Interviewer: The target is ribosome maturation factor RimP, from the Terrabacteria group.

Target sequence: MDLQITKTILEPFLKEHDLIFYDVELVKEFGYLILRVTLDKKGGIDVDTLGLANEYLSERIDKYDSDMPEYLLEVSSPGAEKVLRNDEEILESIGMYTHVEVENMIYEGELVEADPMSITLRINIKGRFKKMNIKKEEIKLIRLAVKI

Starting minibinder: MTLYELILAIARRAEDKGLVEVEDKGNAILVIDPNGKFRAIRPNGFDDSDTPEQDERFLKLYDELQ

In silico complex, binder last:
């Protein structure tokens, strides 16, 4: 099965509900095949909308792949620690608390600015807030984080 | 017991242990993790009648969640 067909099937639903396609994967867990689709929404997605997306996809997927074996269909959100995978996701996360890994350091703080080459975090160092500019080329991982 | 009902039972046991919140919508099982991740899960393409052999994997997992 071409997993990107899942995105094509969902496009009308995504547009109607202002949703963002995040990821699709096909994995085997607990002895069952799982088709896992991850959707996001600016400002957060509610669980009832994921249920509707699950039903929408379930009703339509057989048209595109009648050879698909038995599987569990999972439609999910990225969670509070979403990995930011590209410039668009980084820009959408301005104002949010982030976790940023570079080769030898981990920084956690609010993402306050982003441009094509770099990001700027507002971090707390020993009780003082400071802005830190980090080159995107140095970033090994950037994700959302829960502020403790 | 159907596979849907078995999945719901496993989810409910995790809910009883405080690991998740669960809502059964009848057509999908909604699961809310403590980290804010939401999931909607349903079996597709399974026969409504279960055999004991098809259930053993989930029953074993259910027992391991004790």
């Amino acid at each position: 099965m071409d997993l990107q067909i899942t995105k094509t099937i969902l496009e009308p639903f995504l547009k109607e509900h202002d949703l963002i396609f995040y990821d699709v994967e096909l994995v085997k867990e607990f002895g069952y095949l799982i088709l896992r689709v991850t959707l996001d929404k600016k400002g957060g997605i509610d669980v009832d909308t994921l249920g509707l997306a699950n039903e929408y996809l379930s009703e339509r997927i057989d048209k595109y792949d009648s050879d698909m074996p038995e599987y569990l269909l999972e439609v999910s959100s990225p969670g509070a620690e979403k990995v930011l995978r590209n410039d668009e996701e980084i820009l959408e996360s301005i104002g949010m608390y982030t976790h940023v890994e570079v080769e030898n350091m981990i920084y956690e703080g609010e993402l306050v600015e982003a441009d094509p080459m770099s990001i700027t975090l507002r971090i707390n160092i020993k009780g003082r807030f400071k802005k830190m500019n980090i080159k995107k080329e140095e970033i090994k991982l950037i994700r959302l984080a829960v502020k403790i | 017991m159907t596979l849907y009902e078995l999945i719901l039972a496993i989810a409910r046991r995790a809910e009883d242990k405080g690991l998740v919140e669960v809502e059964d919508k009848g057509n999908a099982i909604l699961v809310i993790d403590p980290n804010g991740k939401f999931r909607a899960i349903r079996p597709n393409g399974f026969d409504d009648s279960d055999t004991p052999e098809q259930d053993e994997r989930f029953l074993k997992l259910y027992d391991e969640l004790q």

All structures and effects on binding discussed here are computer predictions, not measurements.

What does R42K do to the binder?

Designer: R42, on the binder's third strand, lies against target N54 and S58, hydrogen-bonds to S58 and pairs backbones with target L73. The mutation is predicted to impair binding, so the starting design remains the incumbent. Lysine keeps those contacts, but binder N44 loses its hydrogen bond to target S58. Perhaps arginine's broader tip supports this polar patch better.

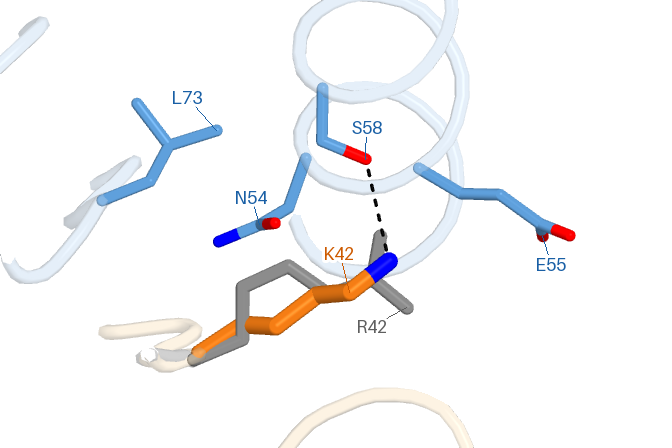
R42K beside target N54, E55, S58 and L73, with the old side chain gray, the new one orange and target residues blue. Only one of the repeated predictions is pictured each time, with dashes for its possible hydrogen bonds; some don't hold up in repeat predictions, and the text doesn't count them.

Interviewer: What about F46V?

Designer: This loop phenylalanine rests on target Y32, E70, Y71 and L72. Predicted binding hardly moves, and the incumbent stays. Valine only grazes target E70, but binder L3, I41 and R42 find new contacts nearby, which may compensate.

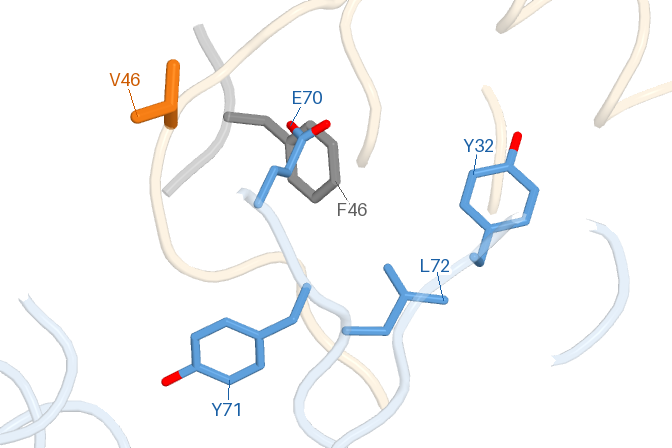
F46V with target Y32, E70, Y71 and L72.

Interviewer: And F38Q?

Designer: F38, on the third strand, covers target I45, D46, V47 and L50, while its backbone bonds to target S77. The model sees no real difference, so the mutation is dropped. Glutamine retains the S77 bonds, still touches V47 and L50, and hydrogen-bonds to the backbone of I45 and V47. Polar bonds apparently can stand in for the ring.

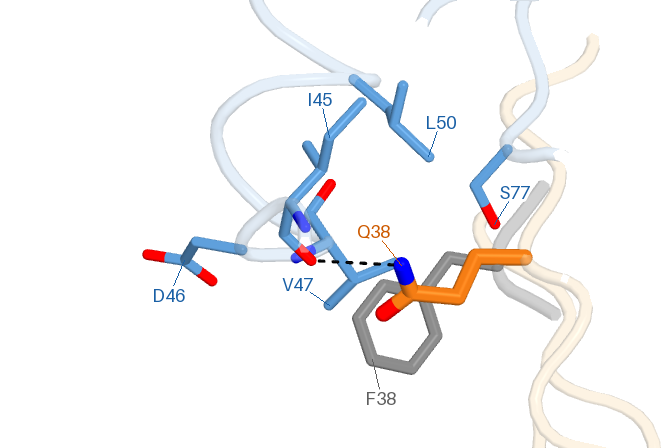
F38Q with target I45, D46, V47, L50 and S77.

Interviewer: Suppose A28Q, I32T and I41L come together.

Designer: A28, in a loop, has no lasting contact. I32, on the second strand, touches target V47, and I41, on the third, touches target E74. This mutant is predicted to improve binding greatly and becomes the incumbent. Q28 reaches a target helix, hydrogen-bonding to E55 and the backbone of G51. T32 just brushes V47, and L41 stays against E74. Glycine's lack of a side chain plausibly leaves glutamine room to approach, but no mutation can be credited alone.

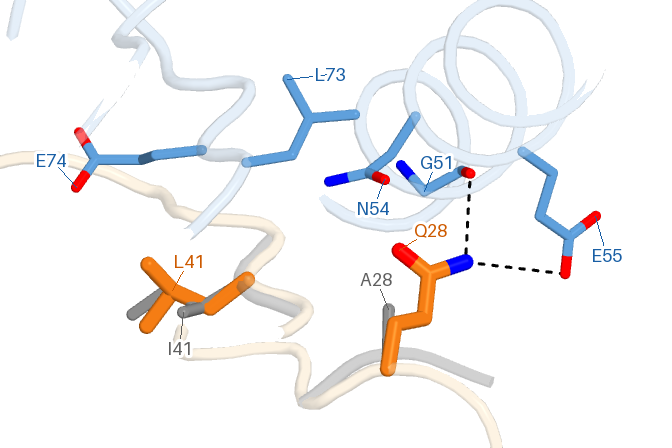
I41L and A28Q with target G51, N54, E55, L73 and E74.

Interviewer: How do N44K and E64Y fare?

Designer: N44, on the third strand, bonds to and lies against target Y71. E64, on the second helix, has no regular partner. By the model, the mutant is more likely to bind, and both mutations join the incumbent. K44 keeps the backbone pairing with Y71, hydrogen-bonds to target S58 and forms a salt bridge with target D62. Y64 settles against target F30 and I34 and hydrogen-bonds to target E74. A positive charge suits an acidic neighbor, and a ring suits hydrophobic ones, so either could contribute.

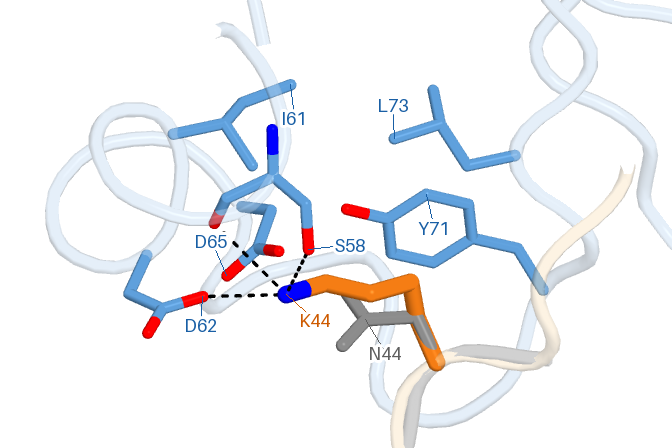
N44K with target S58, I61, D62, D65, Y71 and L73.

Interviewer: What does F46V do in this background?

Designer: Here F46 touches target Y32, E70 and Y71. Binding is predicted to stay about level, and the mutation is not kept. Valine merely skims target P69 and E70, while binder L3 again moves against E70. The ring seems dispensable.

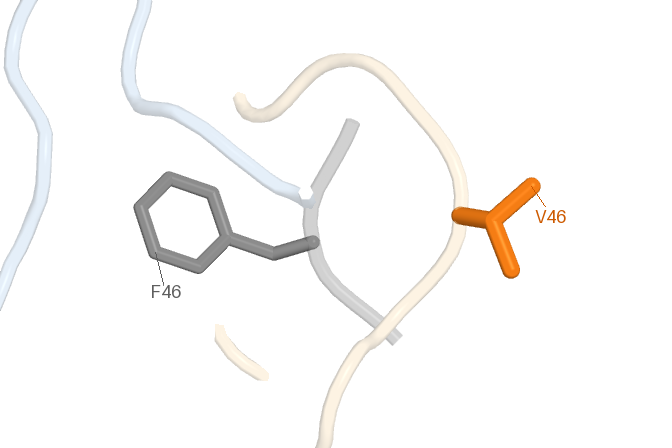
F46V, with the old binder laid onto the new pose and no target residue near enough to draw.

Interviewer: What about N35D, F38N and K60E?

Designer: Loop residue N35 grazes target A80. F38 lies on target D46 and V47 and bonds to S77, and K60, on the second helix, touches target F30. The mutant is about as likely to bind, by the model, so the incumbent holds. D35 and E60 keep the same neighbors, and N38 retains V47 and the S77 bonds. As with glutamine, the backbone seems to do much of the work at 38.

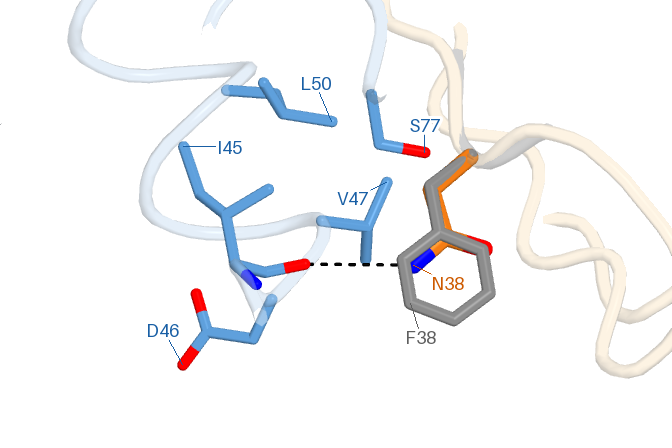
F38N with target I45, D46, V47, L50 and S77.

Interviewer: And R39A with T51Y?

Designer: R39, on the third strand, leans on target S76, while T51 sits in a loop without a consistent contact. The pair is predicted to impair binding and is discarded. A39 touches target E74 and S76, Y51 brushes target E70, and binder F46 and L61 both lose target Y32. Removing a positive charge near E74 might hurt, though this mutant cannot separate the mutations.

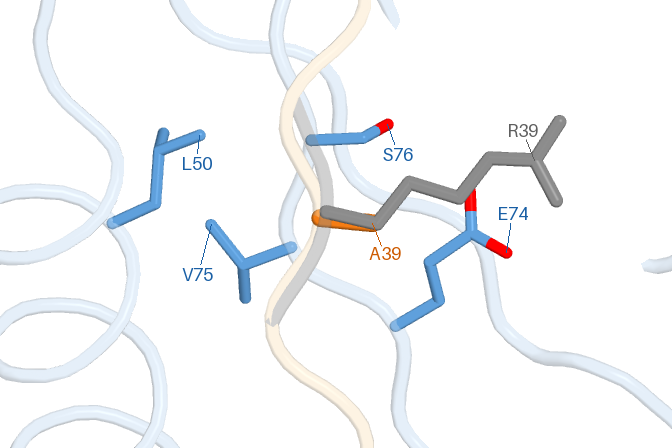
R39A with target L50, E74, V75 and S76.

Interviewer: What happens with R39I, A40V and K44P?

Designer: All lie on the third strand. R39 touches target S76. A40 nestles against target L50 and N54 and pairs backbones with V75. K44 engages target S58, D62 and Y71. The mutant is far less likely to bind, by the model, and the incumbent stands. No reliable placement emerges, so explanations are guesses. Proline lacks the backbone NH used in strand pairing, valine may crowd alanine's niche, and both positive charges disappear.

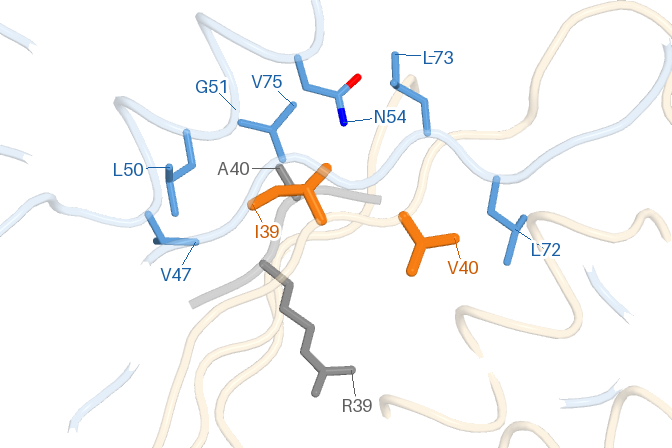
A40V and R39I, with the mutant laid onto the earlier pose beside target V47, L50, G51, N54, L72, L73 and V75.

Interviewer: How about L41M with K60E?

Designer: L41 meets target E74, and K60 meets target F30. Predicted binding is essentially unchanged, and neither is adopted. Methionine, also hydrophobic, keeps the E74 contact, while E60 drifts off F30. Binder N27 and Q28 gain hydrogen bonds to target E55, perhaps offsetting Y64's loss of target I34 and E74.

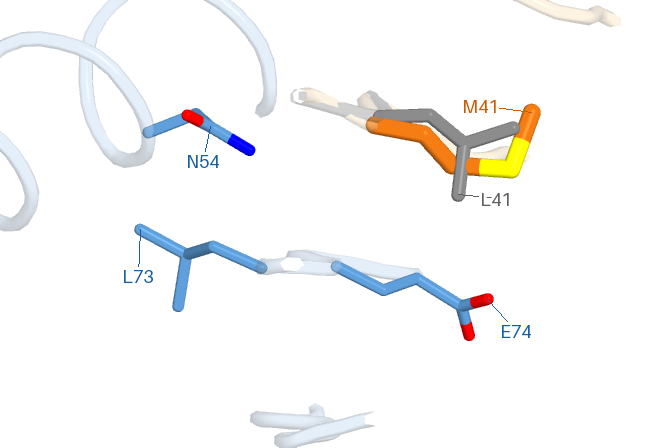
L41M with target N54, L73 and E74.

Interviewer: And T51Y alone?

Designer: T51 has no stable hold on the target. The model finds little effect on binding, so threonine stays. Tyrosine finds no lasting partner either. That points to R39A, alone or in combination, as the likelier cause of the earlier pair's setback.

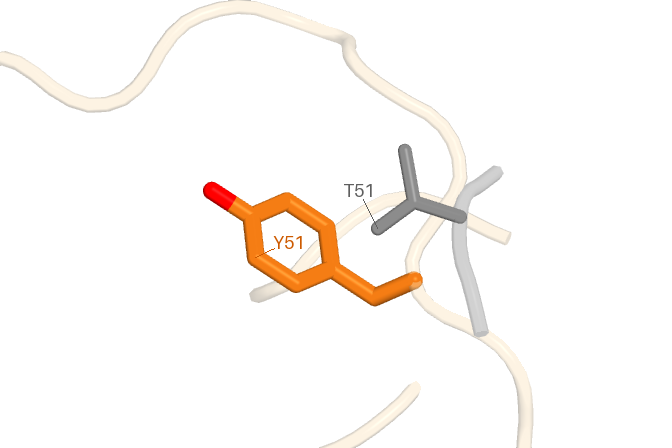
T51Y, with the old binder laid onto the new pose and no target residue within drawing range.

Interviewer: What do K37Y and F38W do?

Designer: K37, on the third strand, sits near the like charge of target R36. F38 contacts target D46, V47 and S77. Together the mutations are predicted to impair binding severely, and both are rejected. Y37 rests on target P78 and G79, and W38 keeps V47 and the S77 bonds, so the contacts don't explain the drop. Smaller residues are tolerated at 38, making tryptophan's bulk a suspect, but K37Y could equally be responsible.

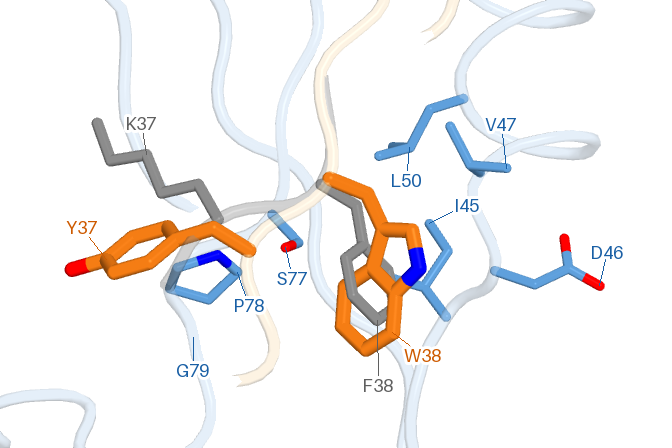
F38W and K37Y with target I45, D46, V47, L50, S77, P78 and G79.

Interviewer: What about R42W and Y64I?

Designer: R42 now hydrogen-bonds to target N54, touches S58 and pairs with L73. Y64 contacts target F30, I34 and E74. By the model, this mutant is much less likely to bind, leaving the incumbent in place. Its position on the target is uncertain. Tryptophan may fit poorly in a polar site where even lysine falls short, and isoleucine lacks tyrosine's ring and hydroxyl. Either might matter.

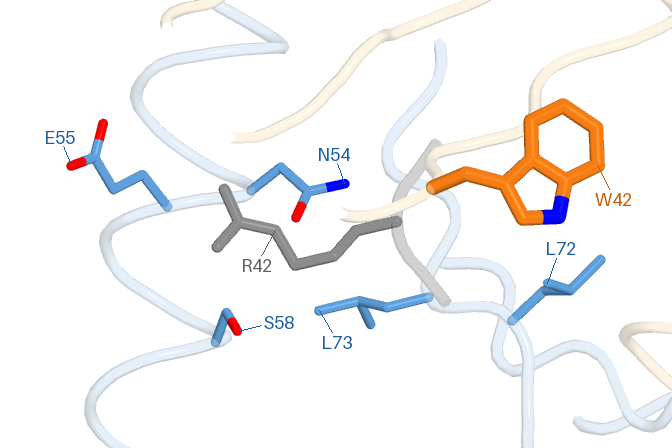
R42W, with the mutant laid onto the earlier pose beside target N54, E55, S58, L72 and L73.

Interviewer: And L30Y, A40P and D47Y?

Designer: L30, on the second strand, lightly touches target V47, D48 and G51. A40 sits against target L50 and N54 and pairs with V75, while loop residue D47 has no regular contact. The prediction is that binding is sharply impaired, so none is carried forward. The model cannot place this mutant with confidence. Proline at 40 would be expected to disrupt the pairing with V75, although the tyrosines cannot be cleared.

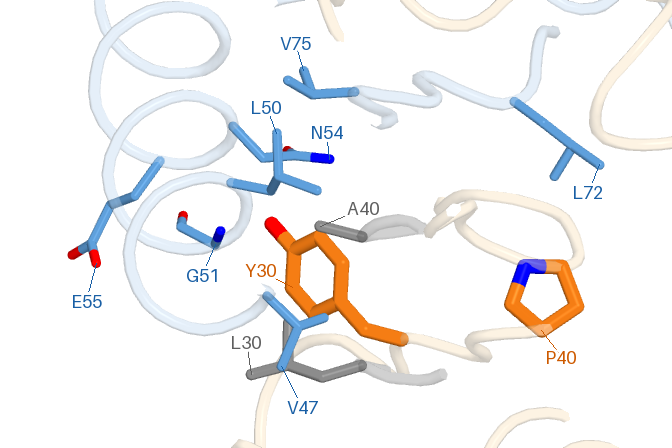
A40P and L30Y, with the mutant laid onto the earlier pose beside target V47, L50, G51, N54, E55, L72 and V75.

Interviewer: How do N27L and F46Y compare?

Designer: Loop residue N27 brushes target E55, and F46 rests on target Y32, E70 and Y71. The predicted effect is negligible, and the incumbent remains. L27 loses touch with the target, while Y46 keeps phenylalanine's partners. Binder R39 gains a salt bridge to target E74 as Y64 loses its bond there, possibly an even trade.

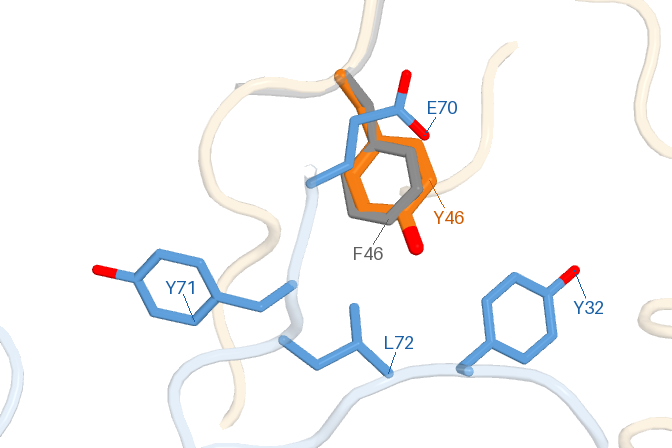
F46Y with target Y32, E70, Y71 and L72.

Interviewer: What does K60L do?

Designer: K60 lies against target F30. The mutation is predicted to improve binding, giving a new incumbent. Leucine keeps that contact, and a hydrophobic side chain probably suits the ring better than charged lysine or glutamate. Elsewhere, binder N27 hydrogen-bonds to target E55, and R42 shifts its hydrogen bond from target N54 to S58.

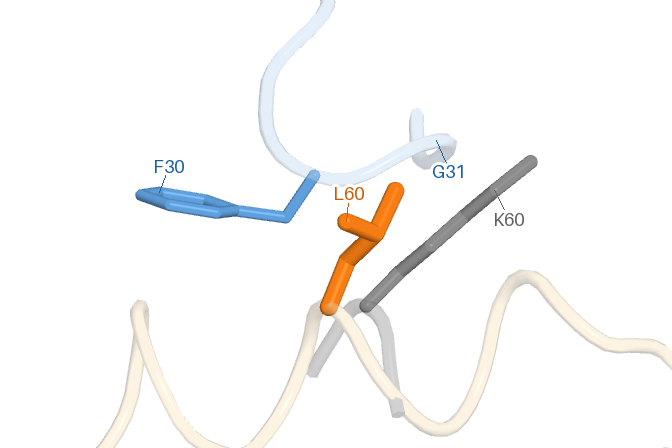
K60L with target F30 and G31.

Interviewer: Which design is best overall?

Designer: That one, carrying A28Q, I32T, I41L, N44K, K60L and E64Y. By the model, it is far more likely to bind than the starting design, and its interface is predicted with confidence.

Final sequence: MTLYELILAIARRAEDKGLVEVEDKGNQILVTDPNGKFRALRPKGFDDSDTPEQDERFLLLYDYLQ

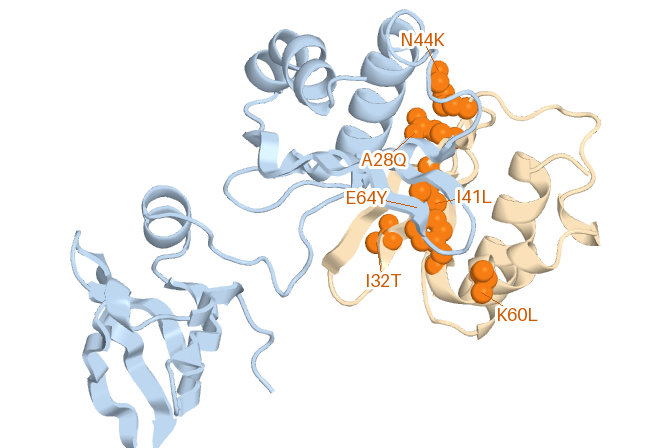
The final complex, with the target pale blue, the binder pale orange and side chains that differ from the start as orange spheres.

Interviewer: So what does this target want from a binder?

Designer: The predictions favor a strand whose backbone at binder positions 38, 40, 42 and 44 pairs with target S77, V75, L73 and Y71. Along it, they favor arginine at 42, beside target N54 and S58, and probably arginine at 39, small alanine at 40 and lysine at 44, facing target D62. Around it, they favor leucine at 60 against target F30. Tyrosine at 64 near target F30 and I34 and glutamine at 28 near target G51 also look useful, though each arrives with other mutations.

Binder position 46 is forgiving, and 38 accepts smaller polar residues. The predictions argue against lysine at 42 and, on evidence from combined mutations only, against proline in the pairing strand, a larger residue at 40, and bulky aromatics at 37 or 42 or tryptophan at 38.